Target, adenylate kinase from Candidatus Roizmanbacteria: MNIVLIGIPGSGKSTQGKLLSEKLEIPYIAMGGILRDIADESTKRGKRIKTTLEHGDLLPDDEVIAIAREYLSKPENSHGYIIDGFPRTVNQAQNFSHDIDTVLLVMLDDKEALWRIALRIDPRNDQSAATIMHRLKVFHRDTDPLIEFYKQAGVLHEIDGYPSIEEVHTAILKELGHDTV

Starting design, a 63-residue minibinder: EHFRHTKAEMIRAIKFLAEDIPGTLKERAGYDPDTLEDMTAQELDDLFDSVYEVLKEEEDAAQ

Predicted complex (target, then binder):
């Protein structure tokens, strides 16, 4: 089962992805983590990617697609996976030739997401409110159309992200027919 | 009682948001750091909404 996770920053989608990965015994793949690992390499590519990520911008679609395809094609992902942070645009989804069985949208409004992020401020996290607002704007510009695309394709499952972590996890399992596996 | 966050948590979140708002727009939001400790939970909740809307307007005006 190949699952795409979608949700605004602060929605809790990554927490849900990790819980679901543990329950289903399939890999959790964070595109942000993959890109940061590449950005930390002492290479020209790594330095360029690092600069793009620090500005909160998206990489070119063909580059992100190539990276995603490389990582998702690894043997450990052959029995299914959960991918977080890719695709993020309709163009990425249309040009990504992997079979996606399910797209999970963890729904939360922007204001509530901002509450959660502001209350979670970690000294190691140097994000500003302006950076978070920019990421929300980019999400709605590029990813809202993707959500509609997946809805029209009949693979989108909308999950209320407002309840507790456990309640959201239970709702996801119920939606996928994995209530007690 | 009906608020999911304590007043201390609300004040911390409001301060985090307000750091990125220009000084003249802080007045429009109704943000005054010297009054936060005296505000009710309802007033702090309303202030968060006001600060959020100003911050959103600033982001929407930017490229």
């Amino acid at each position: 089962m190949n699952i795409v996770l979608i949700g605004i920053p602060g929605s809790g989608k990554s927490t849900q992805g990790k819980l679901l990965s543990e329950k289903l015994e399939i890999p959790y793949i964070a595109m942000g983590g993959i890109l940061r690992d590449i950005a930390d390499e002492s290479t020209k590519r790594g330095k360029r990617i690092k600069t793009t990520l620090e500005h909160g911008d998206l990489l070119p679609d063909d580059e992100v697609i190539a990276i995603a395809r490389e990582y998702l094609s690894k043997p450990e992902n052959s029995h299914g996976y959960i991918i977080d942070g890719f695709p993020r645009t309709v163009n990425q989804a249309q040009n990504f030739s992997h079979d996606i069985d399910t797209v999970l949208l963890v729904m939360l409004d922007d204001k509530e997401a901002l509450w959660r992020i502001a209350l979670r401020i970690d000294p190691r996290n140097d994000q500003s409110a302006a950076t978070i607002m920019h990421r929300l704007k980019v999400f709605h510009r590029d990813t809202d159309p993707l959500i509609e695309f997946y809805k029209q394709a009949g693979v989108l499952h909308e999950i209320d992200g407002y309840p507790s972590i456990e309640e959201v996890h239970t709702a996801i399992l119920k939606e996928l027919g994995h209530d007690t596996v | 009682e009906h608020f999911r966050h304590t007043k201390a948590e609300m004040i911390r979140a409001i301060k985090f948001l307000a750091e990125d708002i220009p000084g003249t727009l802080k007045e429009r939001a109704g943000y005054d750091p010297d009054t936060l400790e005296d505000m009710t939970a309802q007033e702090l909740d309303d202030l968060f909404d006001s600060v959020y809307e100003v911050l959103k307007e600033e982001e929407d005006a930017a490229q």

The site lay mainly on two helical stretches of the target. Leu114, Trp115, Ala118, Leu119, Ala129, Ile132 and Met133 offered a nonpolar surface, bordered by Asp110, Lys111, Glu112, His134 and Lys137. The binder covered it with helices 1 and 4, while its N-terminal loop reached target Tyr162. Below, residues numbered up to 63 belong to the binder, and higher numbers to the target.

All structures and binding effects described here were predicted by a model, and none was measured in an experiment.

## Design 1: position 48

The mutation p.Phe48Trp was predicted to impair binding relative to the starting design. Phe48, on helix 4, had rested against target Lys111, Leu114 and Trp115. The larger indole reached Ala118 but left Lys111, and the salt bridge from binder Arg4 to target Glu112 disappeared. The extra bulk may have shifted how the binder sat.

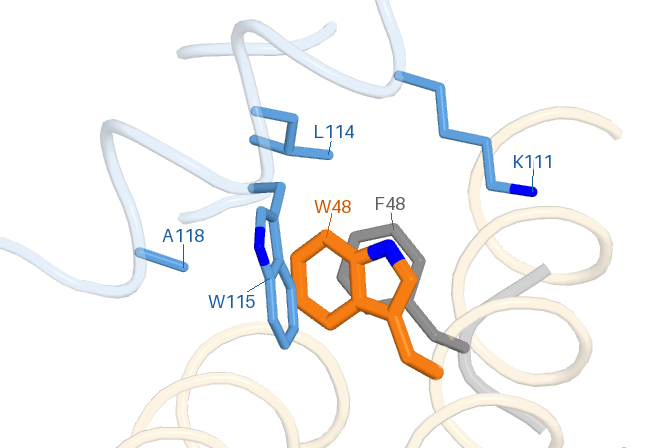
The p.Phe48Trp mutation, with the old side chain in gray, the new one in orange, and target Lys111, Leu114, Trp115 and Ala118 in blue. These views use one predicted model apiece and draw its polar contacts as dashes; only those that persist from model to model count as bonds in the text.

## Design 2: positions 4 and 63

With p.Arg4Val + p.Gln63Gly, the binder was less likely to bind than the start, by the model. Arg4 had paired with target Glu112 and both hydrogen-bonded to and leaned on Tyr162. Valine, short and uncharged, held no lasting contact. That loss probably outweighed the new backbone hydrogen bond from Gly63 to target Lys137.

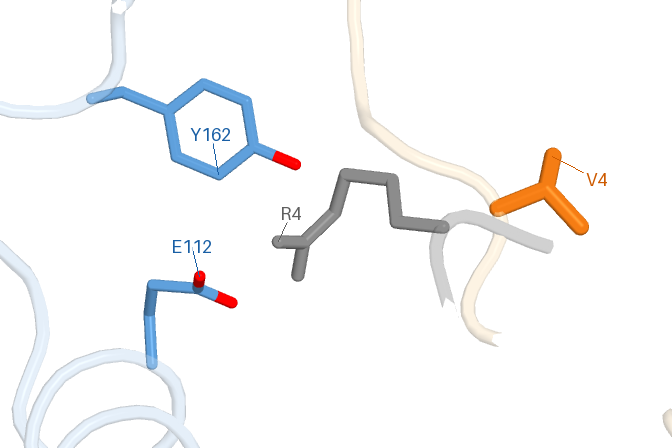
The p.Arg4Val mutation beside target Glu112 and Tyr162.

## Design 3: positions 17 and 60

The pair p.Leu17Ala + p.Asp60Gly left predicted binding about the same, and the starting design was kept. Leu17 had lain against target Leu114, which alanine only grazed, and position 60 merely brushed Lys137 before and after. Binder Asp20 gained a hydrogen bond to target Ser128, perhaps offsetting the lost nonpolar contact.

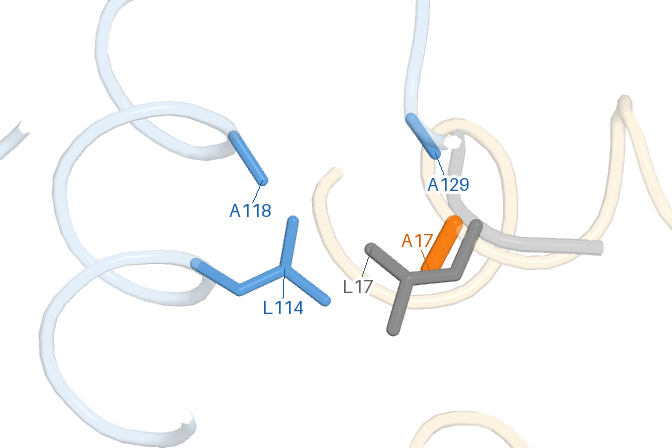
The p.Leu17Ala mutation with target Leu114, Ala118 and Ala129.

## Design 4: positions 52 and 55

The calculation neither favored nor disfavored p.Tyr52Gln + p.Leu55Asn, so the start remained the best design so far. Tyr52 had touched target Lys111, Leu114 and Met133, of which glutamine kept only Leu114. Asn55 still met Met133. Binder Asp20 lost its hydrogen bonds to the target backbone, but new salt bridges, Asp45 to Lys111 and Asp60 to Lys137, may have compensated.

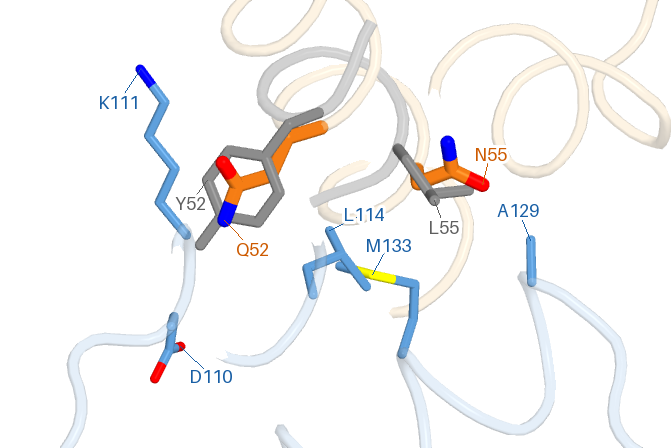
The p.Tyr52Gln + p.Leu55Asn mutations near target Lys111, Leu114 and Met133.

## Design 5: positions 9 and 52

A binder carrying p.Glu9Gln + p.Tyr52Leu was predicted to bind better and became the best design so far. Gln9 shed a negative charge while staying against the nonpolar target Leu119. Leu52 gave up Met133 but retained Lys111 and Leu114, whose aliphatic carbons suit leucine. In the binder's loop, hydrogen bonds appeared from Arg4 to the backbone of target Tyr162 and from His5 to Glu112. Either mutation could have been responsible, and both were carried forward.

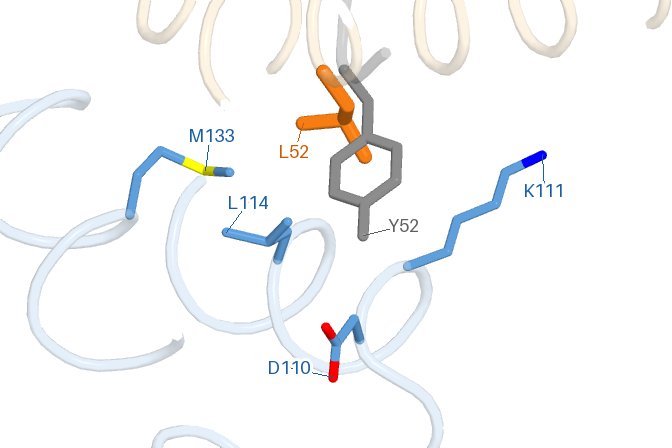
The p.Tyr52Leu mutation among target Asp110, Lys111, Leu114 and Met133.

## Design 6: positions 17 and 45

Against design 5, p.Leu17Ile + p.Asp45Gln was strongly disfavored by the calculation. The β-branched isoleucine kept target Ala129 but lost Ala118. Neutral Gln45 gave up the salt bridge to Lys111 and only skimmed Trp115. The loop hydrogen bonds gained in design 5 also vanished. The lost charge pair was a plausible cause, though it was not tested alone.

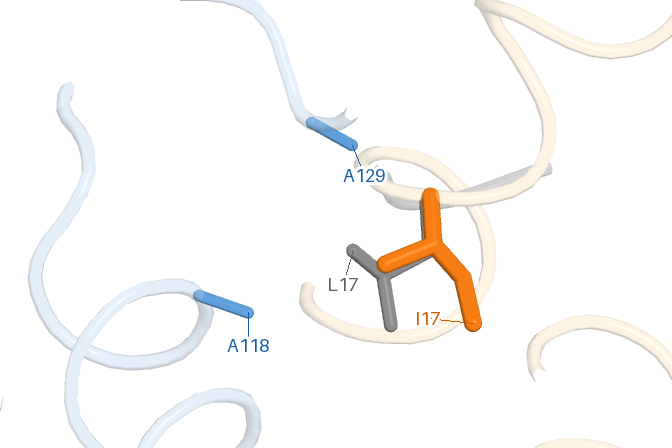
The p.Leu17Ile mutation next to target Ala118 and Ala129.

## Design 7: positions 13 and 48

Introducing p.Ala13Arg + p.Phe48Met made little predicted difference, and design 5 stayed in place. Ala13 had nestled among target Trp115, Ala118 and Leu119. Arginine kept only Trp115 but added a hydrogen bond to its backbone. Flexible, nonpolar Met48 held Lys111 and Trp115 without Leu114. With a new salt bridge from binder Lys56 to target Asp110, gains and losses seemed to cancel.

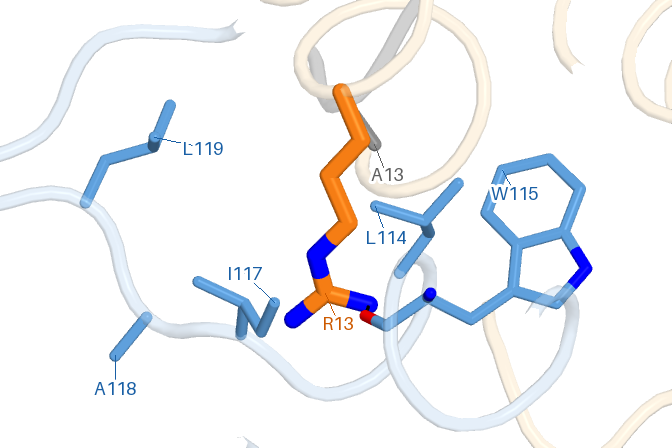
The p.Ala13Arg mutation with target Trp115, Ala118 and Leu119.

## Design 8: positions 48 and 52

The combination p.Phe48Val + p.Leu52Val was predicted to bind worse than design 5. Both old side chains had spanned target Lys111 and Leu114, whereas Val48 lost Leu114 and Val52 lost Lys111. Valine's short reach and its modest tendency to form helices could each have contributed.

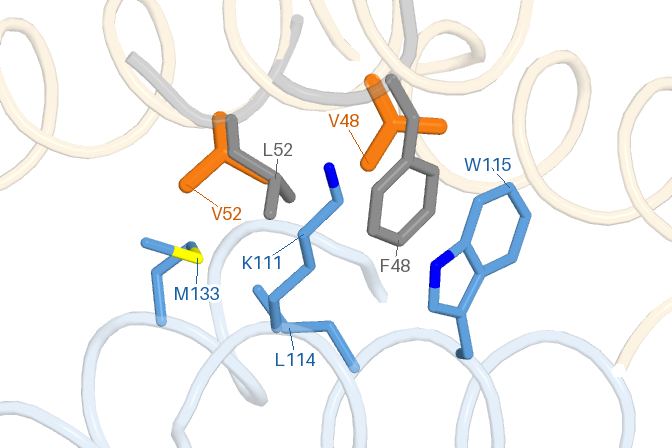
The p.Phe48Val + p.Leu52Val mutations facing target Lys111, Leu114, Trp115 and Met133.

## Design 9: positions 4 and 20

By the model, p.Arg4Tyr + p.Asp20Tyr made design 5 less likely to bind. Tyr4 still lay against target Tyr162 but lacked arginine's backbone hydrogen bond there and its salt bridge to Glu112. Tyr20 touched Ser128 and Ala129 without aspartate's hydrogen bond to the Ala129 backbone. Aromatic contact apparently did not replace these polar interactions.

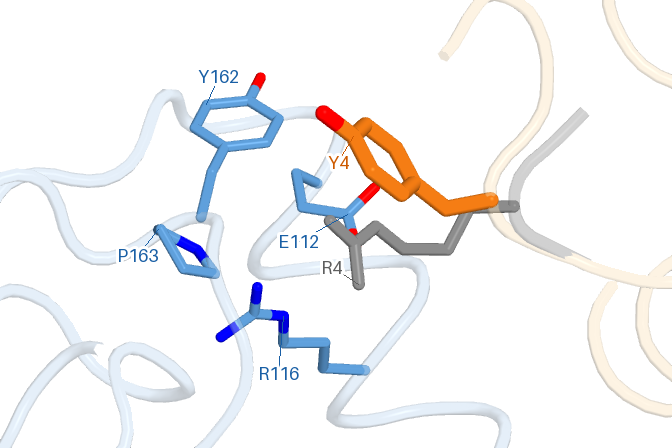
The p.Arg4Tyr mutation near target Glu112, Arg116, Tyr162 and Pro163.

## Design 10: positions 55 and 60

Together, p.Leu55Val + p.Asp60Asn were predicted to impair binding greatly. Leu55 had bridged target Ala129 and Met133, while valine reached only Met133. Asparagine could not maintain the salt bridge that Asp60 made with Lys137 in design 5. That bridge was absent from the starting design, which may explain why removing Asp60 had been tolerated in design 3.

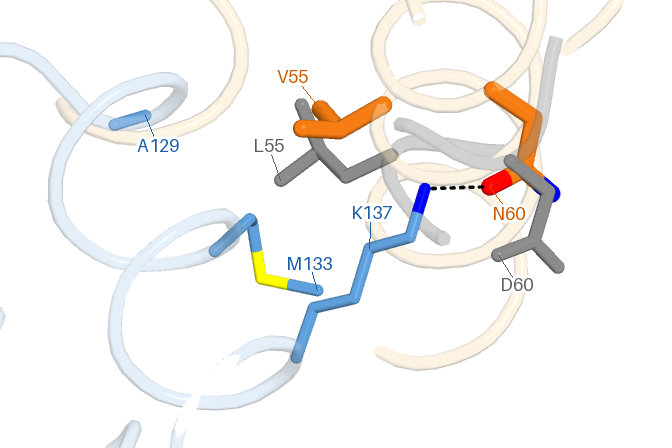
The p.Leu55Val + p.Asp60Asn mutations with target Ala129, Met133 and Lys137.

## Design 11: positions 52 and 55

The p.Leu52Phe + p.Leu55Met design was predicted to bind far worse than design 5. Phe52 kept target Leu114 and traded Lys111 for Asp110 and Met133, while Met55 retained leucine's partners. Farther away, the loop hydrogen bonds gained in design 5 were lost. Those had also been missing with Tyr52, so a ring here may have altered the binder's seating, but the local contacts did not explain so large a drop.

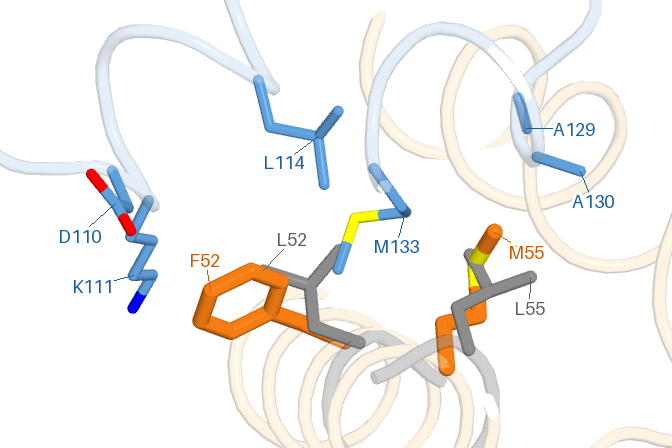
The p.Leu52Phe + p.Leu55Met mutations among target Asp110, Lys111, Leu114, Ala129 and Met133.

## Design 12: positions 4 and 49

The calculation disfavored p.Arg4Lys + p.Asp49Thr relative to design 5. Lys4 preserved the contacts with target Tyr162 and stayed near the like-charged Arg116, but no longer paired with Glu112. Thr49 offered Lys111 a hydrogen bond in place of aspartate's salt bridge. Each mutation thus removed a charge pair, and either loss could have mattered.

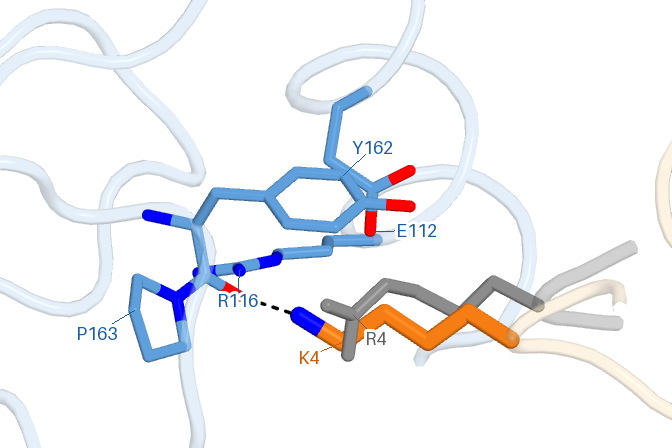
The p.Arg4Lys mutation beside target Glu112, Arg116 and Tyr162.

## Design 13: position 5

On its own, p.His5Tyr was predicted to improve binding over design 5, giving a new best design so far. Like histidine, tyrosine hydrogen-bonded to target Glu112 and lay against Trp115 and Leu119, but it also pressed against Glu112. The longer aromatic side chain probably filled this partly polar, partly nonpolar spot more fully.

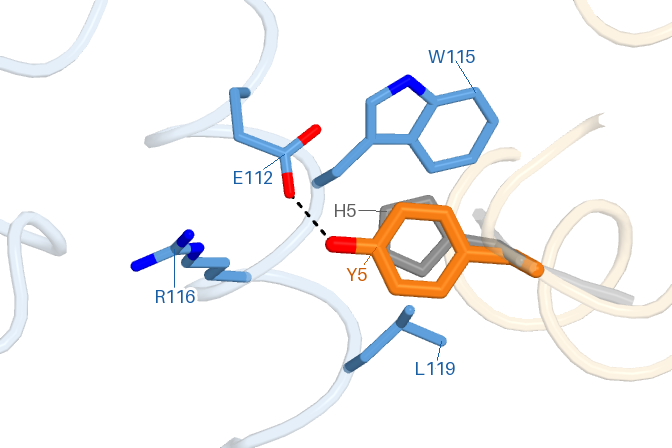
The p.His5Tyr mutation with target Glu112, Trp115, Arg116 and Leu119.

## Design 14: positions 48 and 59

Adding p.Phe48Tyr + p.Glu59Tyr to design 13 made it much less likely to bind, by the model. Tyr48 gained hydrogen bonds to the backbone of target Lys111 and Trp115 but left Leu114. Tyr59 kept glutamate's contacts with Met133, His134 and Lys137. Possible costs were burying a hydroxyl in a nonpolar patch and removing a negative charge near Lys137.

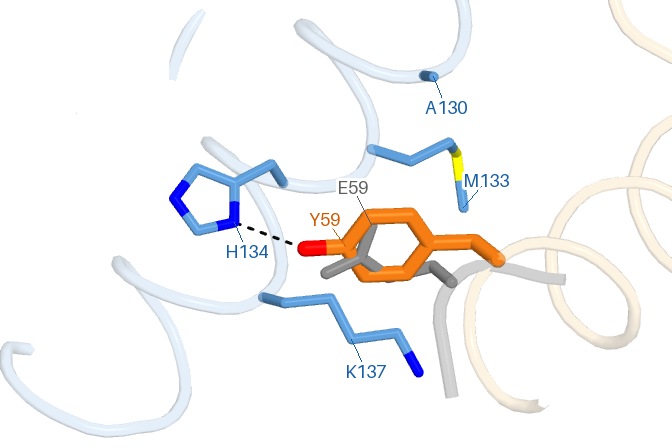
The p.Glu59Tyr mutation near target Met133, His134 and Lys137.

## Design 15: positions 52 and 58

The pair p.Leu52Arg + p.Glu58Arg was favored by the calculation over design 13, and both mutations entered the best design so far. Arg52 touched target Lys111 and Leu114 as leucine had, presumably through its aliphatic stem. Glu58 had made no lasting contact, and Arg58 only grazed Ala130. Binder Arg4 gained a hydrogen bond to Tyr162, and Leu17 met Leu114. Contacts at the mutated positions did not account for the gain.

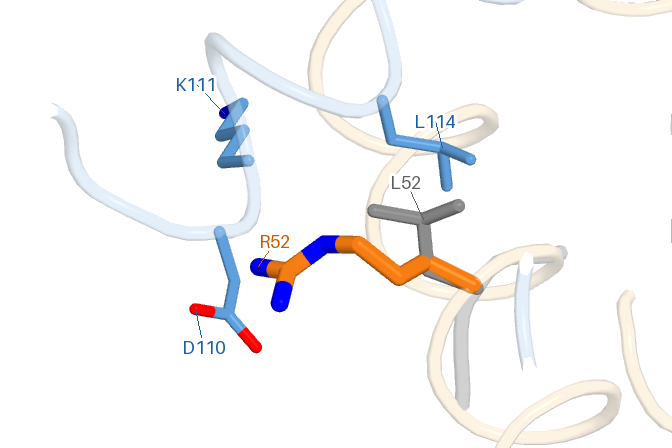
The p.Leu52Arg mutation beside target Asp110, Lys111 and Leu114.

## Design 16: positions 20 and 45

With p.Asp20Ile + p.Asp45Gln, the binder was predicted to bind far worse than design 15, and it adopted a different pose. Ile20 touched target Ala129 and Met133 but lacked aspartate's hydrogen bond to the Ala130 backbone. Gln45 lost the Lys111 salt bridge and found no stable partner. The two aspartates may have helped hold the binder's orientation.

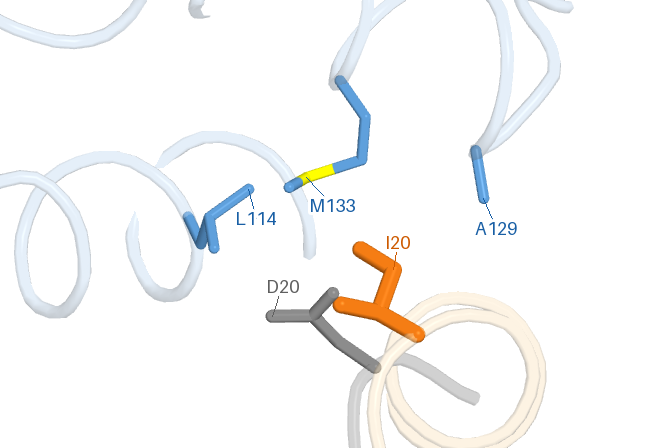
The p.Asp20Ile mutation, with the old binder laid onto the new pose, near target Leu114, Ala129 and Met133.

## The resulting binder

Design 15 was the best overall and was predicted to bind far better than the start, with a confidently modelled interface. It differed from the start by p.His5Tyr + p.Glu9Gln + p.Tyr52Arg + p.Glu58Arg.

Final sequence: EHFRYTKAQMIRAIKFLAEDIPGTLKERAGYDPDTLEDMTAQELDDLFDSVREVLKEREDAAQ

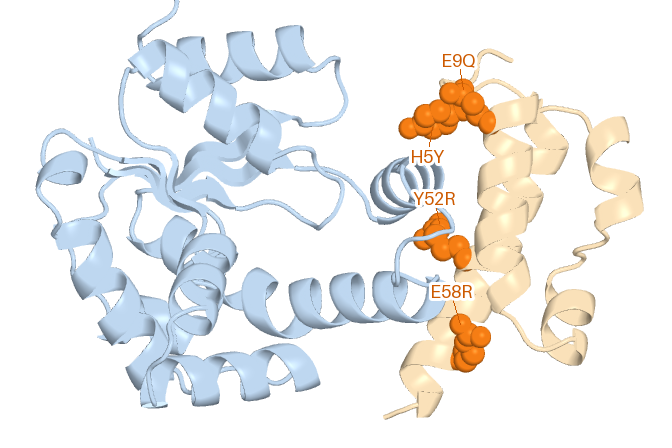
The final complex, with the target in pale blue, the binder in pale orange, and side chains that differ from the start as orange spheres.

The predictions favored a nonpolar center, with binder Met10, Ala13, Phe16, Leu17 and Phe48 covering the surface around target Trp115, and Leu55 spanning Ala129 and Met133. Nothing tried at position 48 surpassed phenylalanine: methionine was tolerated in a pair, tryptophan was disfavored alone, and valine and tyrosine were disfavored in pairs. Tyrosine at position 5 gave the only gain traceable to a single mutation. At position 52, the favored designs carried leucine or arginine, nonaromatic side chains that reached both Lys111 and Leu114.

Around that center, the predictions favored complementary polar groups: binder Arg4 for target Glu112 and Tyr162, Asp45 and Asp49 for Lys111, Glu59 and Asp60 for His134 and Lys137, and Asp20 for the backbone near Ala130. Most of this evidence came from paired mutations, so individual contributions remained uncertain. By the model, the changes to avoid were replacing a residue engaged in a salt bridge, enlarging Phe48, and swapping the central leucines or Phe48 for β-branched side chains.